# Nanobody variants against a bacterial macro domain-containing protein

Target, a macro domain-containing protein from bacteria: MDALAHGCNCAGAMGRGIAVEFKRRWPQMYEEYRARCRSGELTLGKVFPWQTEDRWIYNLGTQAHWRTRAELTAVVSSVELMLTHAAEHGVRSIAMPRIAAGLGGLEWHDVEAAIAPAVAAHEITVVVYQLP

Starting nanobody (VHH), numbered sequentially along the chain: QVKLQQSGGGLVQPGGSLRLSCAASESISGNYIMGWYRQAPGNQRELVATIFSDGDTDYADSVKGRFTISRDNAKNTVYLQMNNLEPGDTAVYYCNLVLIFSDDNRIEYWGQGTQVTVSS

Predicted complex (target, then binder):
């Protein structure tokens, strides 16, 4: 996959779920994500792209705080910004979990339906995965 | 262009202490992160300690409680106080500065590296 994406809160915590593995794998990304949250530069509906040696990581601002539900409009906006950035950088494939579902509190079918138009507007393959 | 000049380091016995310094060539404002990384032969470079523009700090688990990062804004200098050193702390230590901008831009600077050797 040319890129990975995940949902994150805008309060600067990656302490649960798949976000823990992203923090462990890319600690500098986590520190910069935290700095951007603290400064107000990463907010609901925004995206923080991070380039590794072999792929992009997209941190999607889907929750205002880790204790709050994800917001559907923020999911859509952050996915649209991700896809725009991906197109500009030659990213052709993105893998992501069922963002905003589970701990984010949204129903996956609503999220999927809401982001489908943005995905269809780009020549980028989006693969949704589930952990066992 | 910011330049990071490191000093300190050297050879120390287990249980000893060292203080590393990293002086920036100009004052740093805005949203930024300064920190220390280390790299032992054959290993990937790892993040050791971070200080944010607002003064908050973060540490790798392996050094928490033994290392302290601090900053002197008047001298544009960041320090790493390393106490109770262990042979596993042997590495080249690098100072790092990241300037963070609102449009997803970033500029990253590295110091020249300082050898720390902990041996009995």
């Amino acid at each position: 996959m040319d890129a990975l994406a995940h949902g994150c809160n805008c309060a600067g915590a990656m302490g649960r779920g798949i976000a823990v593995e992203f923090k462990r794998r890319w600690p500098q990304m986590y520190e910069e994500y935290r700095a951007r949250c603290r400064s107000g530069e990463l907010t609901l509906g925004k995206v923080f792209p991070w380039q590794t040696e072999d792929r992009w990581i997209y941190n999607l601002g889907t929750q205002a705080h880790w204790r709050t539900r994800a917001e559907l409009t923020a999911v859509v906006s952050s996915v649209e910004l991700m896809l725009t950035h991906a197109a500009e950088h030659g990213v052709r494939s993105i893998a992501m979990p069922r963002i905003a579902a589970g701990l984010g509190g949204l129903e996956w079918h609503d999220v999927e339906a809401a982001i489908a138009p943005a995905v269809a507007a780009h020549e980028i393959t989006v693969v949704v995965y589930q952990l066992p | 262009q910011v330049k990071l000049q490191q000093s300190g380091g050297g050879l120390v016995q287990p249980g000893g202490s060292l203080r590393l310094s990293c002086a920036a060539s100009e004052s740093i404002s805005g949203n930024y992160i300064m920190g220390w990384y280390r790299q032992a032969p054959g290993n990937q470079r790892e993040l050791v300690a971070t200080i944010f523009s607002d003064g908050d700090t973060d540490y790798a688990d392996s050094v928490k409680g033994r290392f302290t990062i601090s900053r002197d804004n008047a001298k544009n200098t960041v320090y790493l106080q390393m106490n109770n050193l262990e042979p596993g702390d042997t590495a080249v230590y690098y100072c790092n500065l990241v300037l963070i901008f609102s449009d997803d831009n970033r500029i990253e600077y590295w110091g020249q590296g300082t050898q720390v050797t902990v041996s009995s």

Every structure, gain and loss described here is a computational estimate rather than a measurement.

## Asn96Leu/Ser102Asn/Asp104Phe

This CDR3 variant is predicted to bind more tightly than the starting design and becomes the reference. Asp104 lay against target Pro49, whereas Phe104 also reaches Val47, plausibly because a ring suits this nonpolar strand better than a carboxylate. Asn102 loosens the contact that serine made with target Glu41, and position 96 still only grazes target Gln28. Binder Thr57 gains a backbone hydrogen bond to Arg34, while binder Asn31 and Glu108 lose hydrogen bonds to Glu41 and Gln28, respectively. No single mutation can be credited.

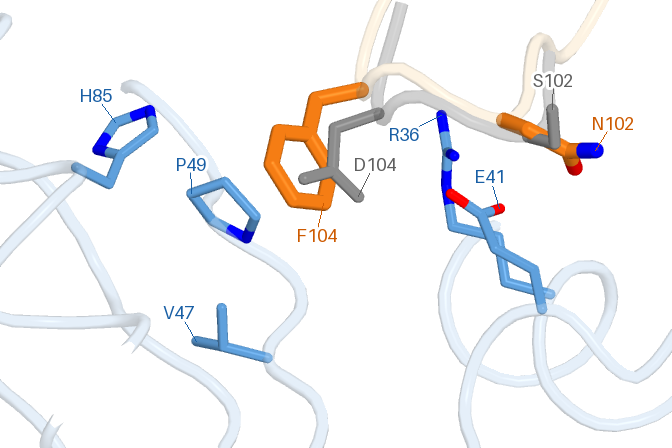
Asp104Phe and Ser102Asn (old side chains gray, new ones orange) with target Arg36, Glu41, Val47 and Pro49 (blue). Dashes in these pictures mark polar contacts in a single prediction; the discussion ignores those that don't recur across predictions.

## Ile100Leu

Ile100Leu alone is predicted to strengthen binding and joins the reference. In CDR3, isoleucine touched target Arg36, and leucine spans both Arg36 and Glu32. Binder Phe104 now also rests on Arg36, and the backbones of Asp103 and Phe104 form hydrogen bonds with target Glu41. Moving the side-chain branch away from the backbone may let the loop settle closer to the target.

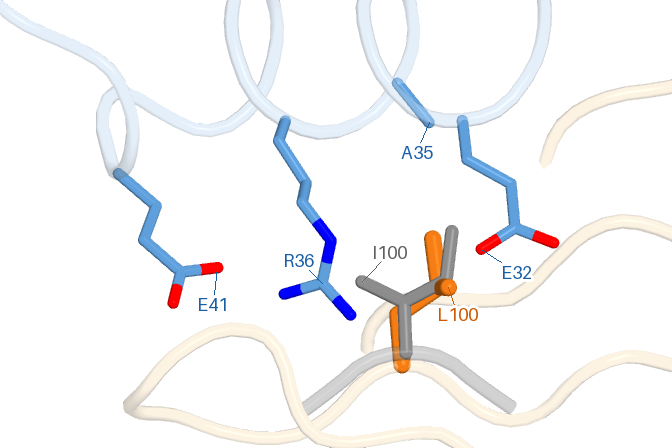
Ile100Leu with target Glu32, Ala35, Arg36 and Glu41.

## Thr50Tyr/Phe52Asn/Phe104Thr

These mutations bring a large predicted loss, with no reliable model of the complex. In the reference, CDR2 Thr50 contacts target Glu31, and Phe52 covers Glu31, Arg34 and Ala35. Phe104 lies across target Arg36, Glu41, Leu42, Val47, Phe48 and Pro49. Replacing both rings with small polar groups probably sacrifices nonpolar packing, and tyrosine may crowd position 50.

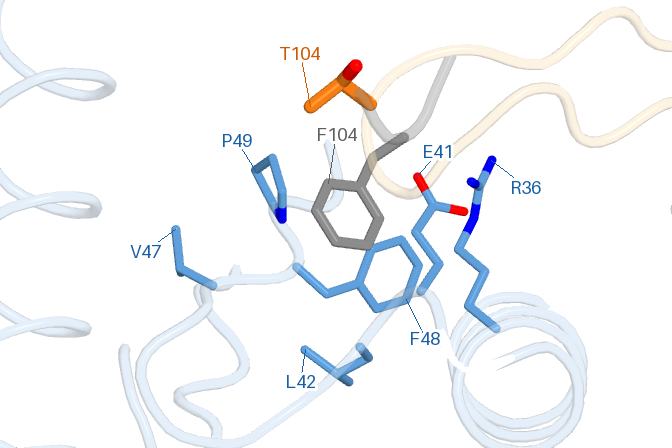
Phe104Thr, overlaid on the reference pose, with target Arg36, Glu41, Leu42, Val47, Phe48 and Pro49.

## Phe52Leu/Asp54Ala/Phe104Ile

The variant ranks far lower and cannot be placed on the target with confidence. Alanine removes the charge behind the salt bridge from CDR2 Asp54 to target Arg38. Leu52 and Ile104 stay hydrophobic, though isoleucine may cover the broad patch around target Val47 and Pro49 less well than a flat ring. The three effects cannot be separated here.

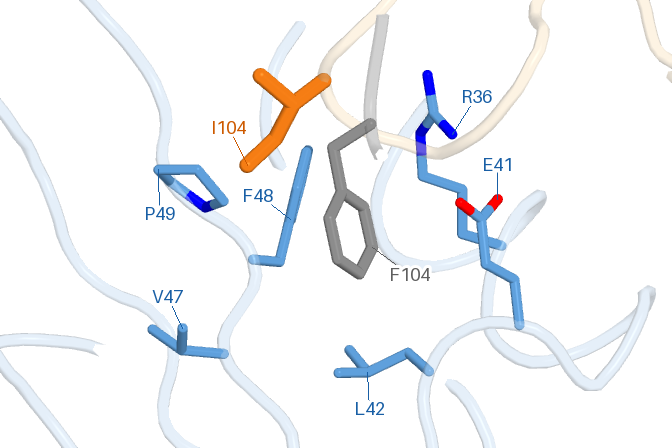
Phe104Ile, overlaid on the reference pose, with target Arg36, Glu41, Leu42, Val47, Phe48 and Pro49.

## Asn31Ile/Leu100Ile/Arg106Asp

This combination is predicted to destabilize the complex severely, leaving its geometry uncertain. In the reference, CDR3 Arg106 forms a salt bridge with target Glu32 and leans on Trp50, so aspartate would probably repel its former partner. In CDR1, isoleucine cannot reproduce the hydrogen bond from Asn31 to target Ser39. Leu100Ile also undoes the earlier gain.

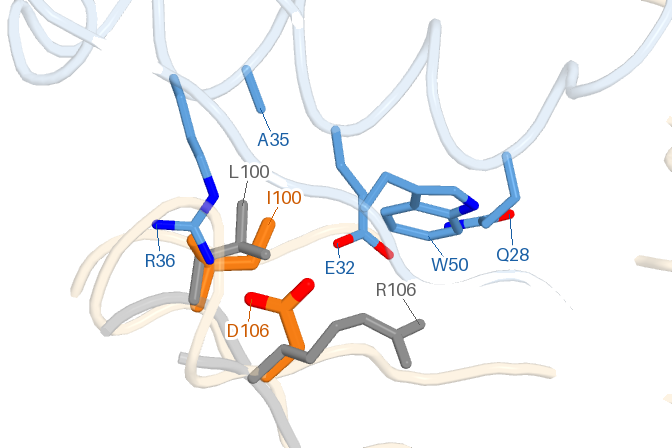
Arg106Asp and Leu100Ile, overlaid on the reference pose, with target Gln28, Glu32, Ala35, Arg36 and Trp50.

## Asp56Lys/Asp58Ala/Leu100Ile

Predicted binding is much weaker with these mutations, and no dependable binding mode emerges. CDR2 Asp56 normally pairs with target Arg34 and Arg38, where lysine would bring like charges together. Ala58 gives up a further salt bridge to Arg34, although it also removes a negative charge near target Glu31. The return to Ile100 likely adds to the cost.

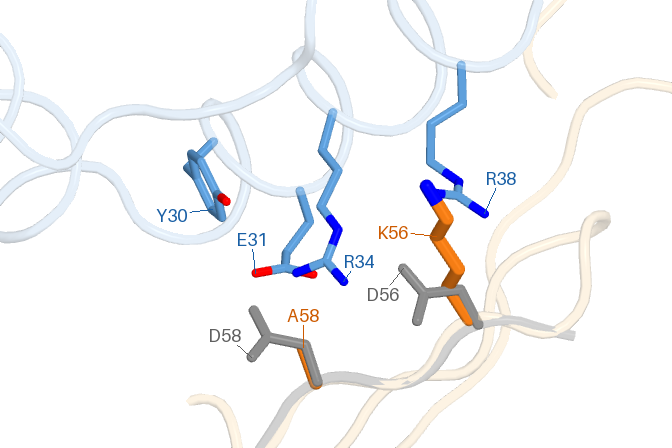
Asp58Ala and Asp56Lys, overlaid on the reference pose, with target Tyr30, Glu31, Arg34 and Arg38.

## Asn31Val/Thr50His/Arg106Lys

Together these rank far below the reference. Val31 touches target Ser39 without the hydrogen bond, and His50 has only slight contact with target Glu31. Lys106 keeps the salt bridge to Glu32 but loses Trp50, suggesting that arginine offers useful shape as well as charge. In the binder framework, Tyr37 loses its hydrogen bond to target Gln28, and Leu47 parts from target Pro27.

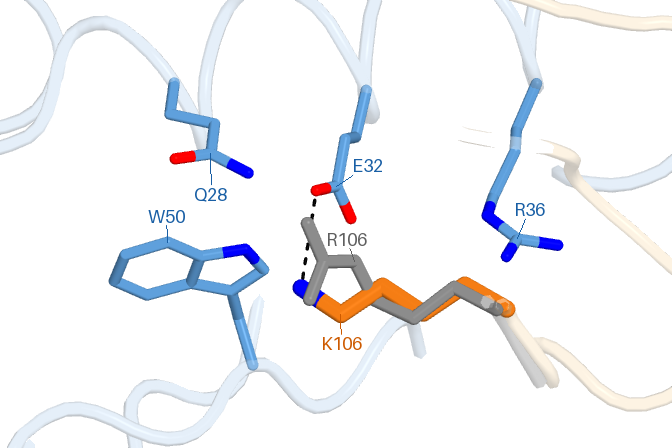
Arg106Lys with target Gln28, Glu32, Arg36 and Trp50.

## Phe104Asp/Asn105Lys/Arg106Glu

Changing these adjacent CDR3 residues is predicted to weaken binding sharply, and the modelled placement is unreliable. Asp104 returns a charge to the largely nonpolar patch that phenylalanine covered, and Glu106 would face the like-charged target Glu32. Asn105 bonds to target Arg36 through its backbone, which lysine could do too, but the added positive charge may be unwelcome there.

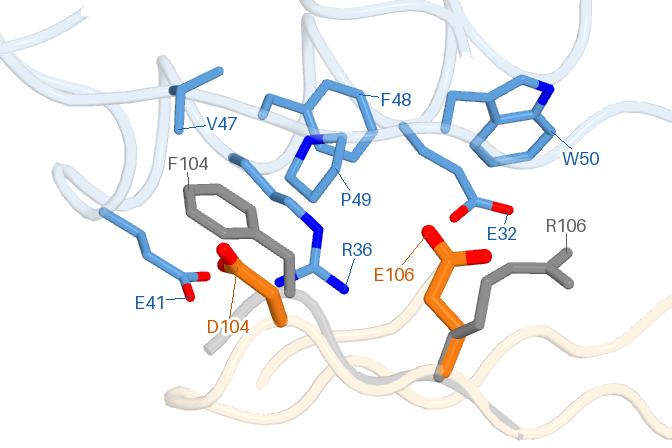
Phe104Asp and Arg106Glu, overlaid on the reference pose, with target Glu32, Arg36, Glu41, Val47, Pro49 and Trp50.

## Asp54Val/Asp56Phe/Leu96Lys

The result is a large predicted loss without a well-defined complex. Hydrophobic residues replace both CDR2 carboxylates that engage target Arg38, one of which also serves Arg34. Losing this charge pairing is a likely cause. Leu96 only brushes target Gln28, so its contacts say little about the effect of lysine.

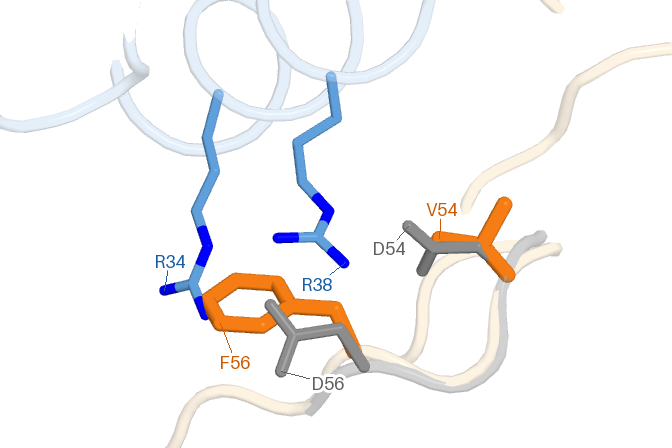
Asp56Phe and Asp54Val, overlaid on the reference pose, with target Arg34 and Arg38.

## Ile33Asp/Asp56Tyr/Asn102His

This variant is predicted to bind far more weakly, in an orientation that remains unresolved. CDR1 Ile33 sits against target Glu31, Glu32 and Ala35, so aspartate would trade nonpolar contact for a charge beside acidic residues. Tyr56 cannot form the salt bridges to target Arg34 and Arg38. Asn102 is peripheral, just reaching target Glu41.

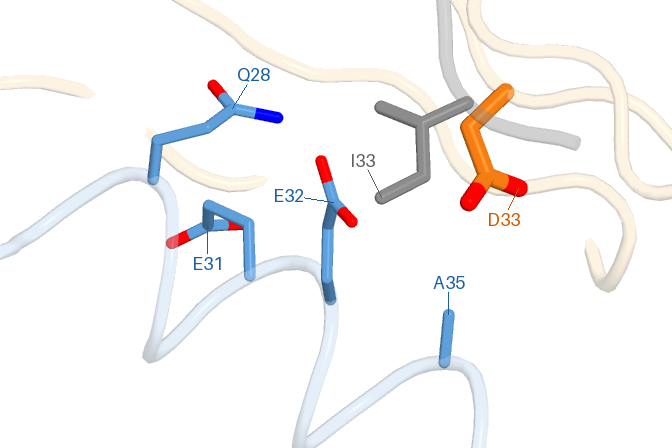
Ile33Asp, overlaid on the reference pose, with target Gln28, Glu31, Glu32 and Ala35.

## Phe52Arg/Asp58Ser/Phe104Tyr

These mutations rank much lower and yield no trustworthy arrangement of the two proteins. Arg52 would put a positive charge by target Arg34, just as Ser58 gives up its salt bridge to that residue. Tyr104 keeps a ring, but its hydroxyl may be hard to accommodate near target Val47 and Pro49.

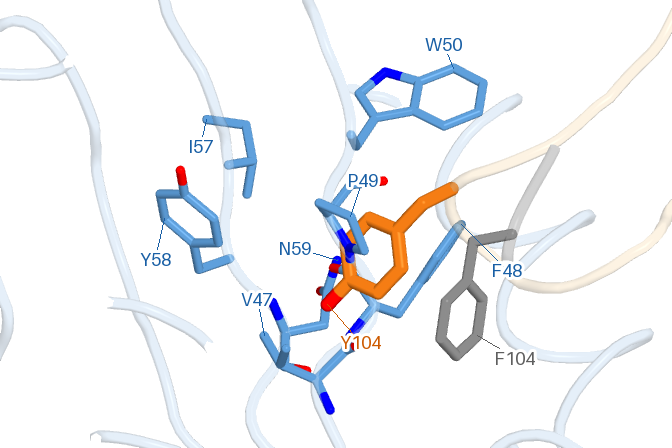
Phe104Tyr, overlaid on the reference pose, with target Val47, Phe48, Pro49 and Trp50.

## Phe101Gln/Asn105Glu/Arg106Phe

The set is predicted to destabilize the complex markedly, and its structure is uncertain. Binder Phe101 and Asn105 hydrogen-bond to target Arg36 through their backbones, so any side-chain effect there is hard to infer. Phe106 might still lie against target Trp50, but it cannot supply the salt bridge to Glu32.

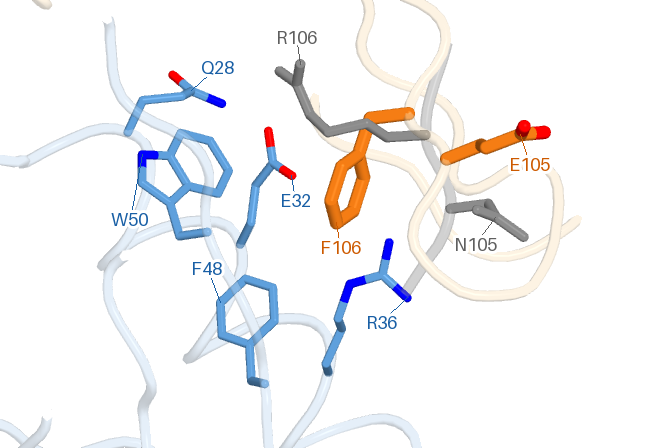
Arg106Phe and Asn105Glu, overlaid on the reference pose, with target Gln28, Glu32, Arg36, Phe48 and Trp50.

## Leu96Asn/Val98Ile/Leu100Ile

This CDR3 variant shows a large predicted loss. Asn96 remains marginal, Ile98 sits more firmly than valine against target Gln28 and Glu32, and binder Glu108 regains its hydrogen bond to Gln28. However, Ile100 loses target Glu32, and Phe104 withdraws from Arg36, Glu41 and Leu42. This partly mirrors the isolated Ile100Leu result and suggests that position 100 helps seat Phe104.

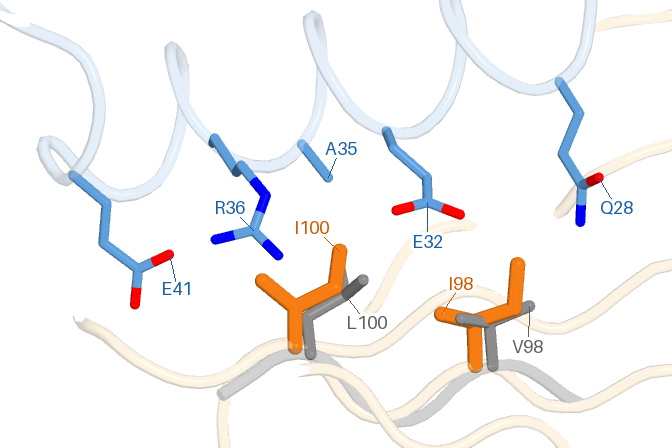
Leu100Ile and Val98Ile with target Gln28, Glu32, Ala35, Arg36 and Glu41.

## Asn31Pro/Val98Ile/Asn102Arg

With these mutations the design ranks far lower. Pro31 touches target Ser39 but lacks the hydrogen bond, and it may also constrain CDR1. Ile98 only skims target Gln28 and loses valine's faint contact with Glu32, while Arg102 forms no salt bridge with nearby Glu41. These modest changes do not fully explain the size of the drop.

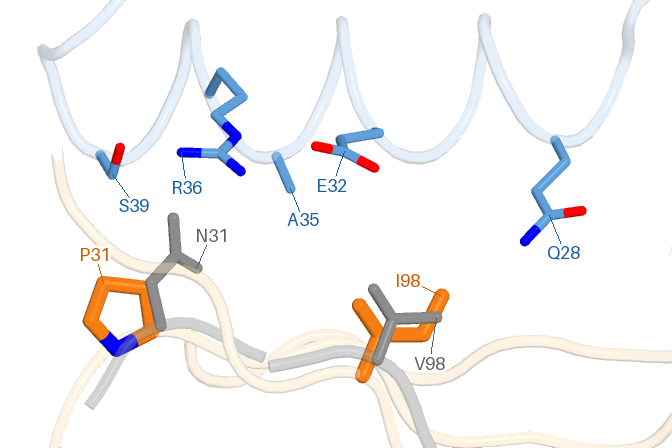
Asn31Pro and Val98Ile with target Gln28, Glu32, Ala35, Arg36 and Ser39.

## Phe52Leu/Asp58Asn/Phe101Leu

This combination is predicted to stabilize the complex and becomes the reference. Asn58 gives up the salt bridge to target Arg34 but replaces a like-charge encounter with target Glu31 by a hydrogen bond, a plausible source of the gain. Leu52 keeps Arg34 and Ala35 while releasing Glu31. Leu101 preserves the backbone bond to target Arg36, and binder Asp103 loses its own to Glu41. Although no mutation is isolated, Leu52 is evidently tolerated here, which points toward Asp54Ala or Phe104Ile in the earlier variant that carried it.

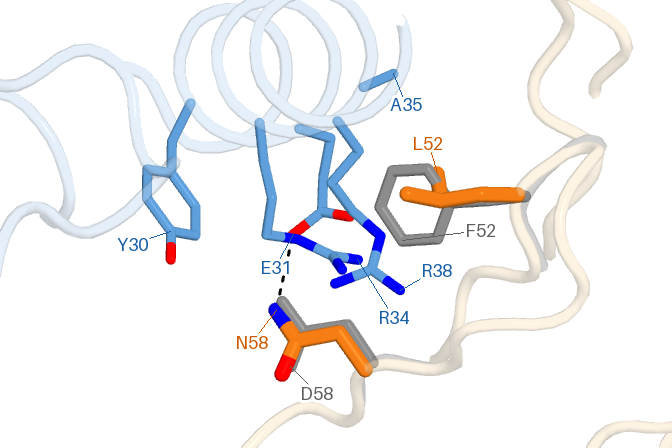
Phe52Leu and Asp58Asn with target Tyr30, Glu31, Arg34, Ala35 and Arg38.

## Ile33Leu/Asp54Asn/Phe104His

Against the updated reference, these mutations are predicted to weaken binding greatly, with no reliable placement of the binder. Asn54 resembles aspartate but lacks the charge that pairs with target Arg38. His104 is smaller and more polar than the ring it replaces, and Leu33 may fit differently against target Glu31, Glu32 and Ala35.

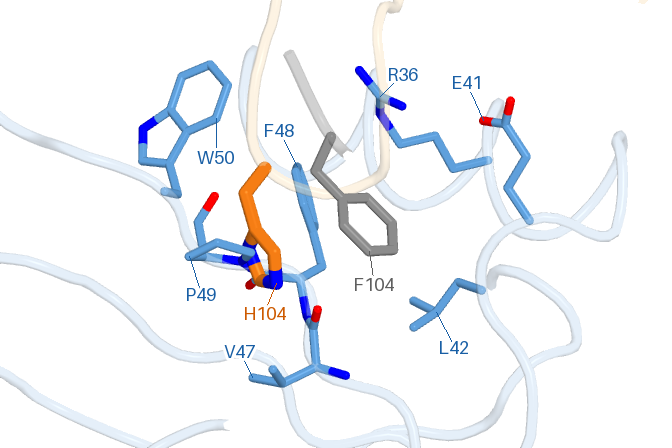
Phe104His, overlaid on the reference pose, with target Arg36, Glu41, Leu42, Val47, Phe48 and Pro49.

## Thr50Glu/Asp54Trp/Asn105Arg

The variant ranks far lower, and its bound geometry is unresolved. Thr50 hydrogen-bonds to target Glu31 in the current reference, and glutamate would likely repel that residue. Trp54 exchanges the salt bridge to target Arg38 for a bulky ring, while Arg105 would add positive charge near target Arg36.

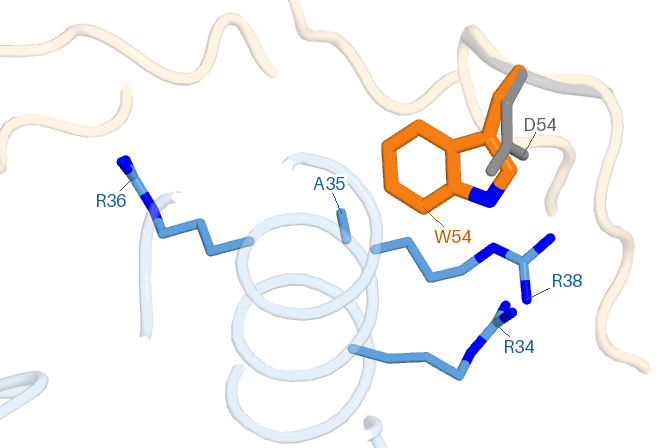
Asp54Trp, overlaid on the reference pose, with target Arg34, Ala35, Arg36 and Arg38.

## Phe52Leu/Asp58Asn/Asn96Leu/Ile100Leu/Phe101Leu/Ser102Asn/Asp104Phe

The best design carries these accumulated mutations. It ranks far above the starting nanobody, and its interface is modelled with confidence.

Final sequence: QVKLQQSGGGLVQPGGSLRLSCAASESISGNYIMGWYRQAPGNQRELVATILSDGDTNYADSVKGRFTISRDNAKNTVYLQMNNLEPGDTAVYYCLLVLLLNDFNRIEYWGQGTQVTVSS

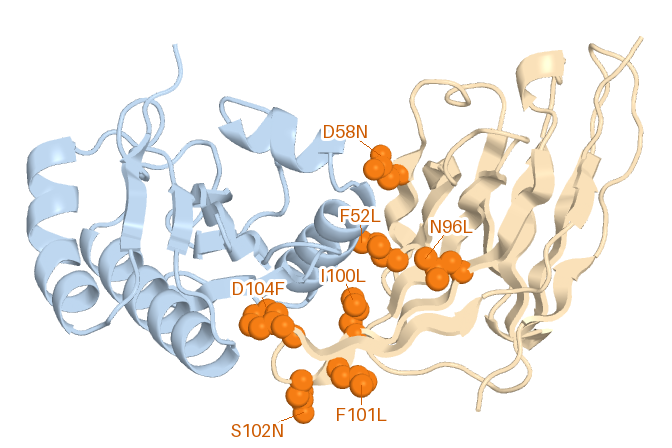
The final complex, with the target pale blue, the binder pale orange and side chains that differ from the start as orange spheres.

## What the predictions favor against this target

In CDR3, the predictions favor Leu100 against target Glu32 and Arg36, the only preference established by a single mutation. They also favor a nonpolar ring, Phe104, over Leu42 and the Val47–Pro49 strand, and Arg106, which reaches both Glu32 and Trp50. Binder positions 101 and 105 hold Arg36 through their backbones.

In CDR2, the favored pattern is acidic Asp54 and Asp56 opposite target Arg38 and Arg34, with small, neutral hydrogen-bonding residues, Thr50 and Asn58, opposite Glu31. A hydrophobic residue at position 52 covers Ala35. CDR1 contributes nonpolar Ile33 and the hydrogen bond from Asn31 to target Ser39, while framework Tyr37 and Leu47 engage target Gln28 and Pro27.

The predictions argue against isoleucine at binder position 100, replacing Phe104 or Arg106, removing the charge at 54 or 56, nonpolar residues at 31, and bulky or acidic residues at 50. Apart from position 100, these cautions rest on combined mutations, so each individual cost remains an inference.